User: The target is a DUF5830 family protein from Haloarchaeobius.

Target sequence: MAHERVELGVELLSKLEDDELALAEAMDRIETVTRDPATVREILDTAVMRGVIEREDGVVLTTSSGGYVSQSGDVVRREGDFECRRCGASISTGHFIELESGELGPFGPECVRKVTGRD

Starting minibinder: QPELSREERDRLLREHRERLEEAGERGDEDAFEAAWLAILSLREGIRDRDVWREVRDEDRDVKDRAWEILQEARRRRQ

Predicted complex (target, then binder):
């Protein structure tokens, strides 16, 4: 359901390591949650409404409710035959981001770092 | 929904990419977002994975340039 994707997207935004993103970069990360344009917009609008992000003319400012929180334990690896949700590449090890609202993935190792903002 | 021809898709992508840059020049965030979502809609209709990746990579370059234009327009209006 689109509502489930909206909750997942808002939670992803709430846990990014970045303080500030270009709108284009924020949307690139949201595109790993959903590729439906209406749902992408709903994620952004909902995140603003809940105070998870602020938007200023093409810049997305993340609002942390306690500062940076480590997310290192939230990524799990599984072996299989996957297609990366970010880049579309075939991968044998899928990296999955475990959120309270659900699971996001699979990703390759480089793409999962880009989605979470961890380098 | 019927698959767009390569030629029609490429024409629409160019059109929306131009709209994205124009929105940036005006400092019009709503138009910028709408053009971006239209580009996403077109790209996600591509079934050939190699073509999809090529378009996605091109979209990133256009988005980065348009974002810089939008930020400059925003500063000038303030």
């Amino acid at each position: 359901m689109a509502h489930e994707r909206v909750e997942l997207g808002v939670e992803l935004l709430s846990k990014l390591e970045d303080d500030e993103l270009a709108l284009a970069e924020a949307m690139d990360r949201i595109e790993t949650v959903t590729r439906d344009p209406a749902t992408v917009r709903e994620i952004l609008d909902t995140a603003v409404m809940r105070g998870v992000i602020e938007r200023e003319d093409g810049v997305v400012l993340t609002t942390s409710s306690g500062g940076y929180v480590s997310q290192s334990g939230d990524v799990v690896r599984r072996e299989g035959d996957f297609e990366c949700r970010r880049c579309g590449a075939s991968i044998s090890t899928g990296h999955f981001i475990e959120l309270e609202s659900g699971e996001l993935g699979p990703f390759g190792p480089e793409c999962v770092r880009k989605v979470t903002g961890r380098d | 929904q019927p698959e767009l021809s390569r030629e029609e898709r490429d024409r629409l992508l160019r059109e929306h990419r131009e709209r994205l840059e124009e929105a940036g020049e005006r400092g019009d965030e709503d138009a910028f977002e709408a053009a971006w979502l239209a580009i996403l809609s077109l790209r996600e209709g591509i079934r050939d994975r190699d073509v999809w990746r090529e378009v996605r990579d091109e979209d990133r370059d256009v988005k980065d340039r348009a974002w810089e234009i939008l930020q400059e327009a925003r500063r000038r209006r303030q």

Reply: Every structure and binding effect described here is computed rather than measured.

User: The first mutant changes binder glutamate 29 to lysine, glutamate 33 to aspartate, arginine 53 to lysine and tryptophan 67 to phenylalanine. What happens?

Reply: Both glutamates originally pair with target Arg55, while Arg53 meets target Gly88, and Trp67 target Ala22 and Val59. Predicted binding is weaker. No reliable pose emerges; Lys29 may repel the target arginine.

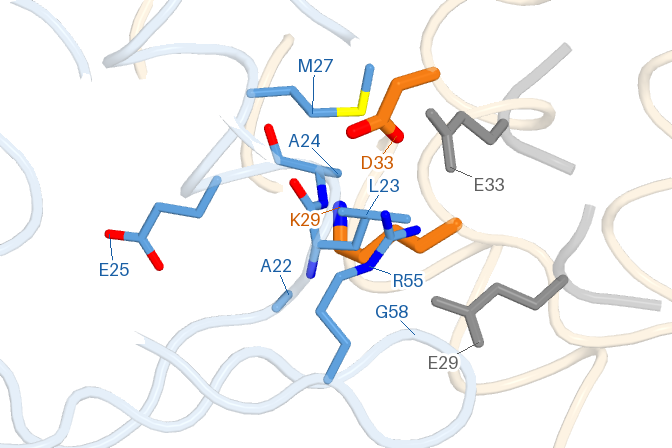
Glutamate 29 to lysine and glutamate 33 to aspartate, overlaid on the parent pose near target Arg55, with old side chains gray, new ones orange and target residues blue. Only one of the repeated predictions is pictured each time, with dashes for its possible hydrogen bonds; the text follows the consensus of the predictions, so the two can differ.

User: What about phenylalanine 32 to tyrosine, glutamate 33 to methionine, arginine 60 to valine and lysine 63 to tyrosine?

Reply: Phe32 touches target Leu23, and the others form salt bridges. This mutant scores below the parent sequence. Its placement is uncertain, possibly because those bridges are gone.

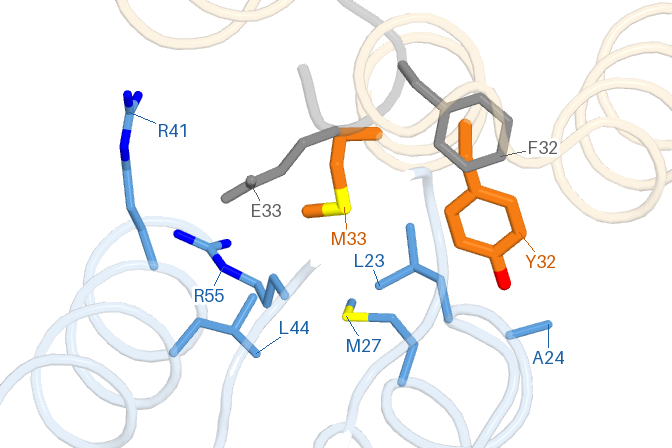
Glutamate 33 to methionine and phenylalanine 32 to tyrosine, near target Leu23 and Arg55.

User: And glutamate 29 to glutamine, phenylalanine 32 to methionine, glutamate 44 to lysine and arginine 49 to phenylalanine?

Reply: The originals contact target Arg55, Leu23, Arg35 and Glu83, respectively. The mutations are predicted to impair binding. Without a dependable pose, the cause is unclear.

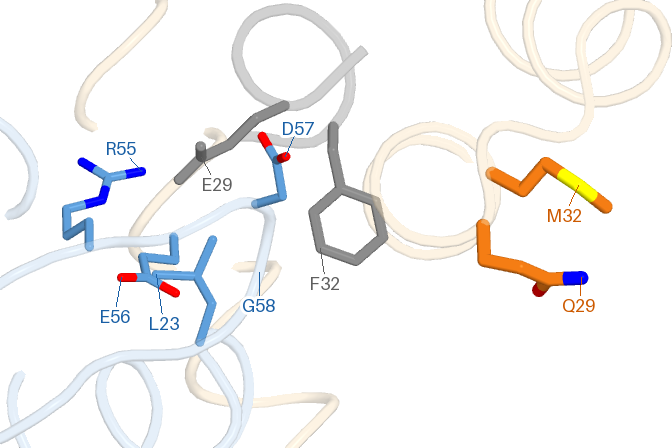
Glutamate 29 to glutamine and phenylalanine 32 to methionine, overlaid near target Leu23 and Arg55.

User: Glutamate 33 to arginine, with leucine 70 to valine?

Reply: Glu33 bridges target Arg41 and Arg55; Leu70 rests against target Asp57. Predicted binding weakens. The pose is unresolved, though a third arginine there plausibly brings repulsion.

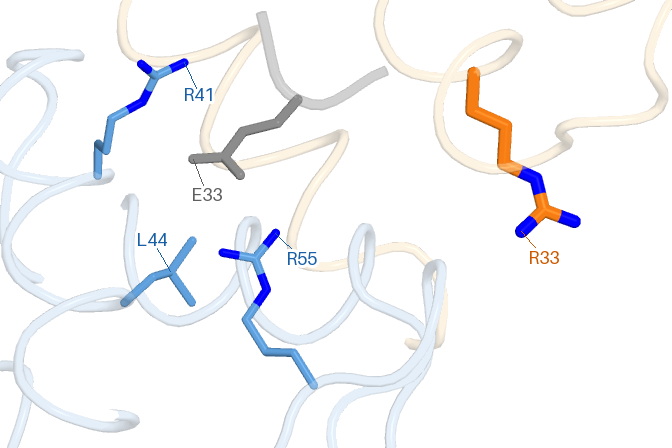
Glutamate 33 to arginine, overlaid near target Arg41 and Arg55.

User: Glutamate 29 to leucine, leucine 37 to isoleucine, serine 41 to asparagine and arginine 43 to lysine?

Reply: Glu29 and Arg43 form salt bridges, Leu37 covers target Met27, Pro37 and Val40, and Ser41 grazes that proline. The mutant scores below the parent sequence. No trustworthy pose shows why.

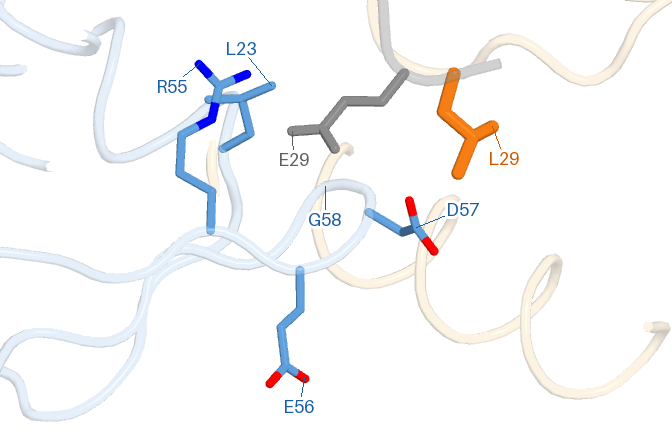
Glutamate 29 to leucine, overlaid near target Arg55 and Asp57.

User: How about serine 41 to glycine and tryptophan 52 to tyrosine?

Reply: Ser41 skims target Pro37, and Trp52 lies against target Arg35. Predicted binding is stronger, so this becomes the parent sequence. Both new residues make only slight contact, but binder Arg56 gains a hydrogen bond to target Cys87's backbone. Smaller side chains may let the binder settle differently.

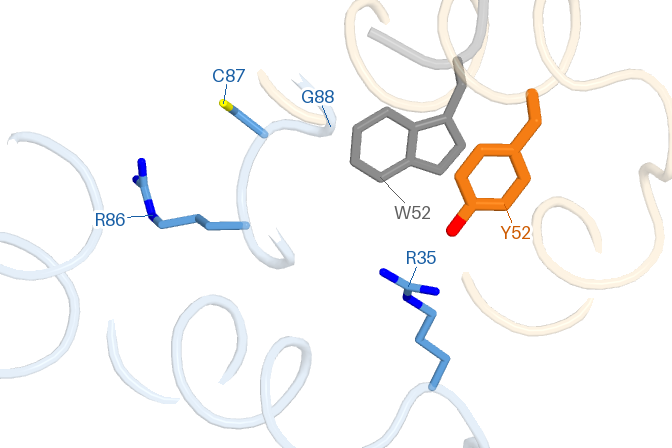
Tryptophan 52 to tyrosine, near target Arg35 and Cys87.

User: Glutamate 33 to glutamine, leucines 37 and 40 to arginine, and arginine 53 to isoleucine?

Reply: Glu33 pairs with target Arg55, both leucines contact target Pro37, and Arg53 meets target Gly88. Predicted binding is far weaker. The pose is uncertain; arginines probably suit the leucines' largely nonpolar patch poorly.

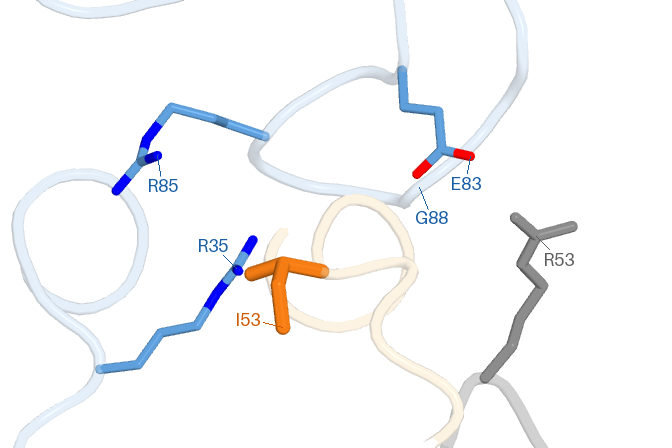
Arginine 53 to isoleucine, overlaid near target Glu83 and Gly88.

User: Glutamate 33 to asparagine and lysine 63 to glutamate?

Reply: Glu33 has that same bridge, while Lys63 now lacks a steady partner. The pair is predicted to weaken binding sharply. No clear pose forms, perhaps because a bridge disappears and Glu63 faces acidic target residues.

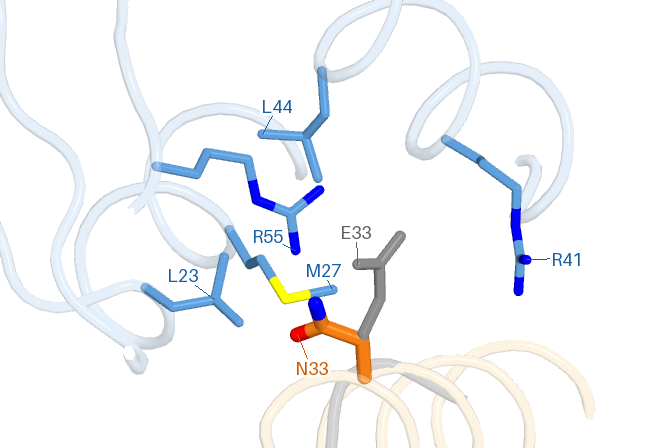
Glutamate 33 to asparagine, overlaid near target Arg41 and Arg55.

User: Arginine 49 to isoleucine and arginine 56 to glutamine?

Reply: Arg49 pairs with target Glu83, and Arg56 bonds to target Cys87. This scores below the parent sequence. The shorter replacements hardly reach the target, suggesting that length and charge matter here.

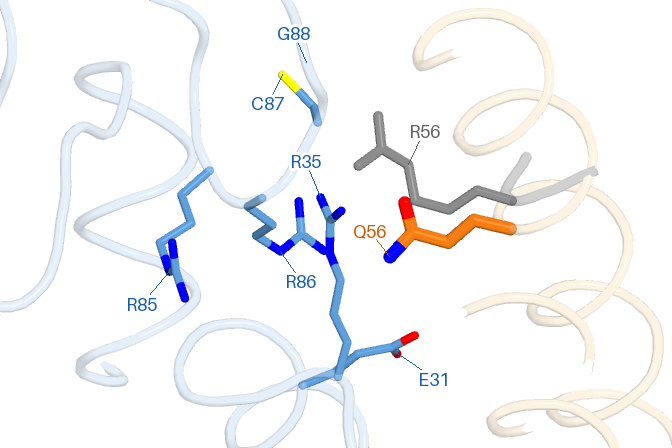
Arginine 56 to glutamine, near target Arg86 and Cys87.

User: Phenylalanine 32 to tryptophan, glutamate 33 to leucine, tryptophan 36 to tyrosine and arginine 60 to lysine?

Reply: In order, the originals graze target Ala24, bridge target Arg55, hydrogen-bond to target Glu31 and sit near the like-charged target Arg86. The set is predicted to improve binding and carries forward. Trp32 covers target Leu23 and Ala24, Leu33 reaches target Leu44, Tyr36 keeps the hydrogen bond, and Lys60 has no steady contact. Added nonpolar packing may outweigh the lost bridge.

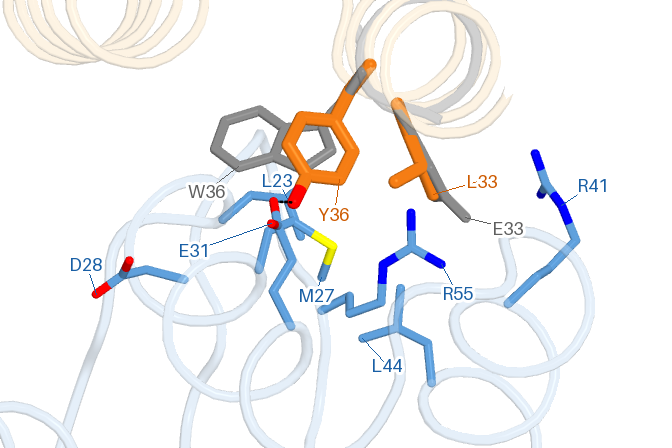
Glutamate 33 to leucine and tryptophan 36 to tyrosine, near target Leu44 and Glu31.

User: Glutamate 29 to isoleucine, leucine 33 to alanine, glutamate 44 to tyrosine and leucine 70 to isoleucine?

Reply: The first three contact target Arg55, Leu44 and Arg35, respectively; Leu70 is now unengaged. The mutant scores far below the parent sequence. Its pose is unreliable, with lost charge pairing and packing both plausible causes.

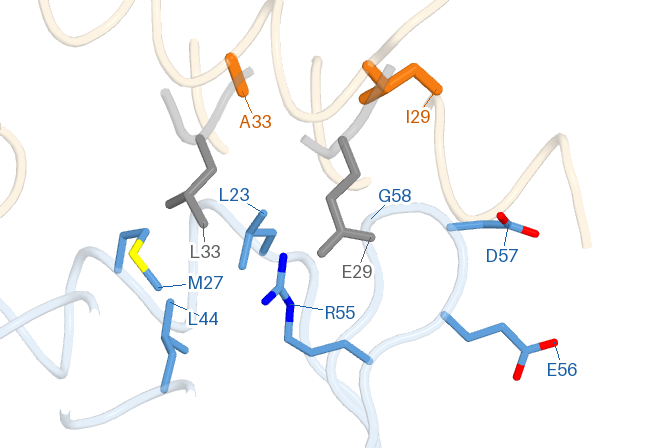
Glutamate 29 to isoleucine and leucine 33 to alanine, overlaid near target Arg55 and Leu44.

User: Glutamate 29 to aspartate and arginine 43 to methionine?

Reply: These form salt bridges with target Arg55 and Glu31. Predicted binding is weaker. Both bridges vanish and the binder shifts, although Asp29 still bonds to target Gly58. Aspartate may be too short to reach the arginine.

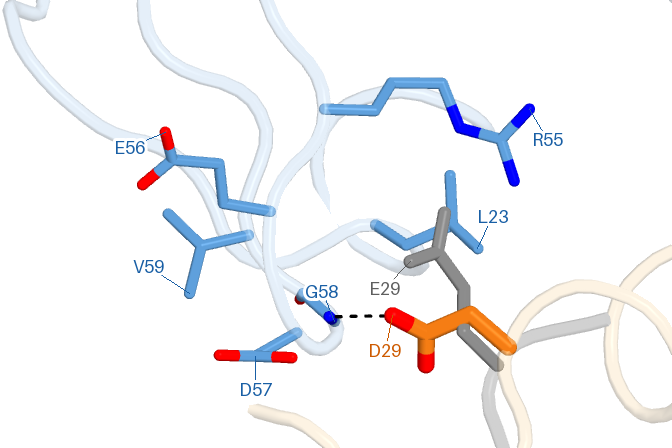
Glutamate 29 to aspartate, near target Arg55 and Gly58.

User: Glutamate 29 to leucine and tyrosine 36 to tryptophan?

Reply: Glu29 holds target Arg55 and Gly58; Tyr36 meets target Met27 and Glu31. The changes are predicted to impair binding greatly, leaving no credible pose. Since earlier parent sequences accommodate Trp36, losing Glu29 is the likelier cause.

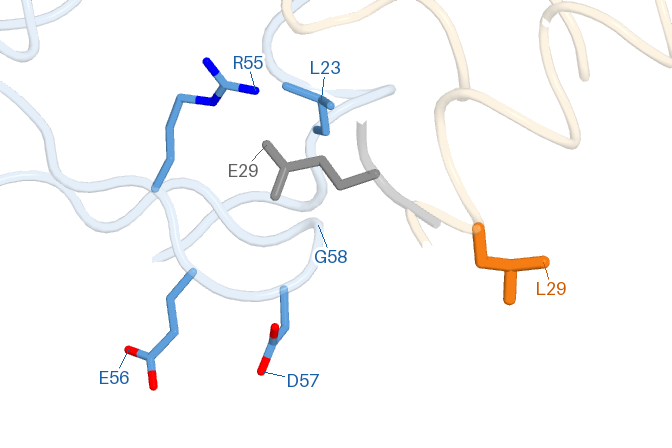
Glutamate 29 to leucine, overlaid near target Arg55 and Gly58.

User: What does arginine 43 to leucine do alone?

Reply: Arg43 pairs with target Glu31, close to target Arg35. The mutation is predicted to weaken binding. Leu43 finds no lasting contact, suggesting that the salt bridge is worth the nearby like charge.

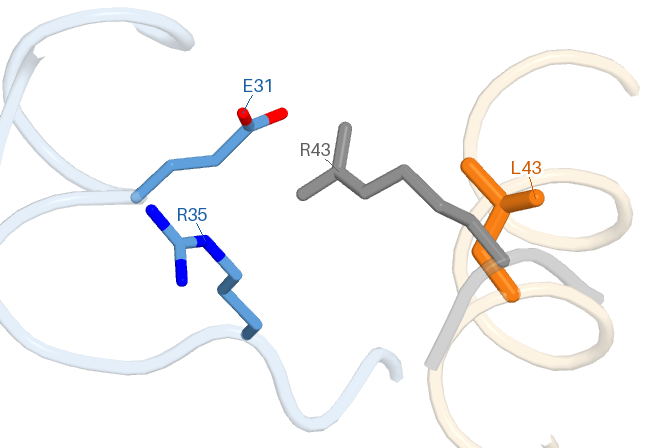
Arginine 43 to leucine, near target Glu31 and Arg35.

User: And leucine 13 to phenylalanine?

Reply: Leu13, in the first helix, has no steady target contact. The mutant scores above the parent sequence and replaces it. Phe13 also stays off the interface. Binder Arg74 gains contact with target Asp57, but the contacts offer no direct explanation.

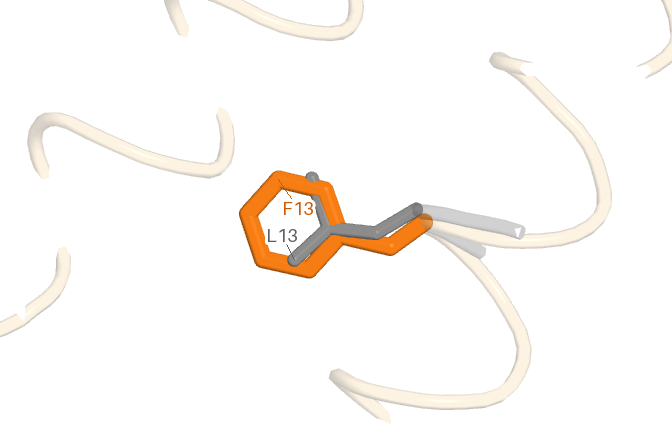
Leucine 13 to phenylalanine, with no target residue close enough to draw.

User: Leucine 33 to tyrosine, arginines 43 and 53 to lysine, and aspartate 64 to asparagine?

Reply: Leu33 touches target Met27 and Leu44, the arginines bridge target Glu31 and Glu83, and Asp64 neighbors target Asp28. Predicted binding is much weaker. Tyr33 and Lys53 preserve their contacts, but binder positions 43 and 60 lose salt bridges, which may contribute.

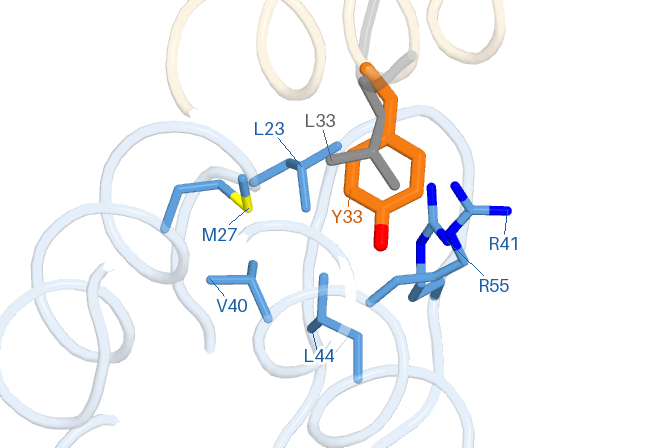
Leucine 33 to tyrosine, near target Met27 and Leu44.

User: Glutamate 21 to phenylalanine, aspartate 30 to glutamate, tryptophan 67 to phenylalanine and leucine 70 to tyrosine?

Reply: Glu21 and Leu70 lack steady contacts, Asp30 brushes target Arg55, and Trp67 covers target Ala22, Leu23, Ala24 and Gly58. The combination is predicted to strengthen binding and is kept. Glu30 bridges target Arg41 and Arg55, and Tyr70 hydrogen-bonds to the backbone of target Asp57 and Gly58, so longer reach may help at both. Phe67 retains the packing, and Phe21 stays unengaged.

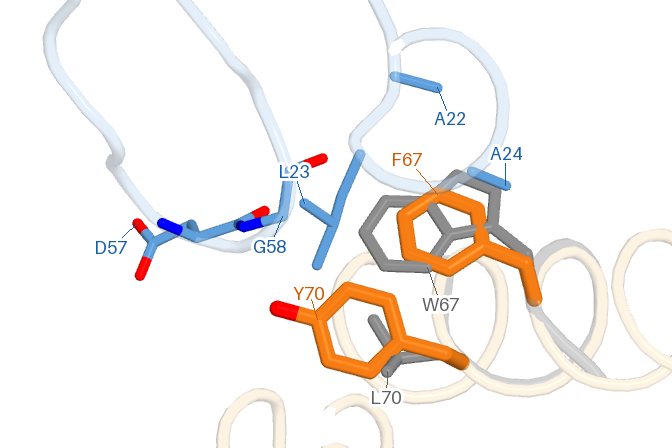
Tryptophan 67 to phenylalanine and leucine 70 to tyrosine, near target Leu23, Asp57 and Gly58.

User: Phenylalanine 67 to tyrosine?

Reply: Phe67 sits on that same patch around target Leu23. The mutant scores below the parent sequence. Tyr67 adds hydrogen bonds to the backbone of target Leu23 and Gly58, but binder Trp32 and Tyr70 lose some packing. Accommodating the hydroxyl may cost more than those bonds return.

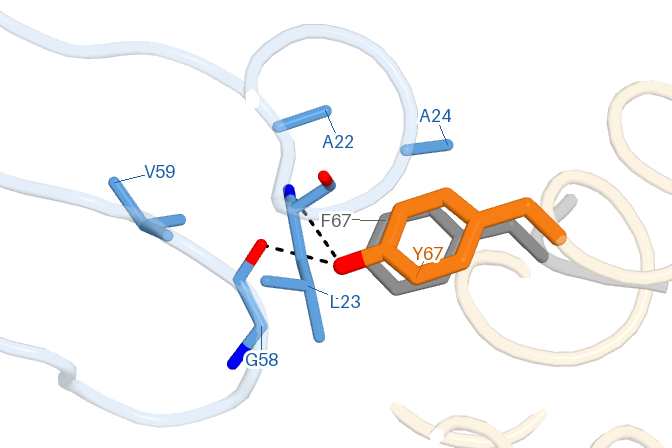
Phenylalanine 67 to tyrosine, near target Leu23 and Gly58.

User: Which design is best overall, and what does this target want?

Reply: The mutant that introduces Phe21, Glu30, Phe67 and Tyr70, which inherits Phe13, Trp32, Leu33, Tyr36, Gly41, Tyr52 and Lys60. Its predicted binding is far stronger than the starting design's, with a confidently modelled interface.

Final sequence: QPELSREERDRLFREHRERLFEAGERGDEEAWLAAYLAILGLREGIRDRDVYREVRDEDKDVKDRAFEIYQEARRRRQ

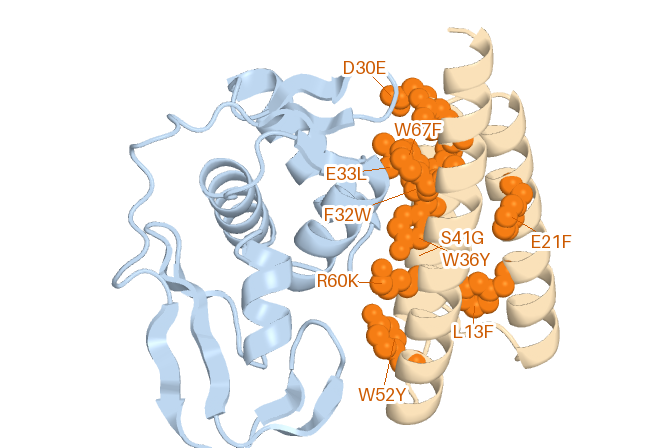
The final complex, with the target pale blue, the binder pale orange and side chains differing from the start as orange spheres.

On the binder's second helix, the predictions favor glutamates at 29 and 30 facing the target's arginines, nonpolar side chains at 32, 33, 37 and 40, and Tyr36 and Arg43 engaging target Glu31. On the third, they favor arginines at 49, 53 and 56 toward target Glu83 and Cys87, lysines at 60 and 63 beside target Asp28, and aromatic packing from Phe67 and Tyr70.

They disfavor shortening or neutralizing Glu29, putting charge at 37 and 40, replacing Arg43 with leucine, and adding a hydroxyl to Phe67. Only the last two warnings rest on single mutations; the others are inferred from combinations.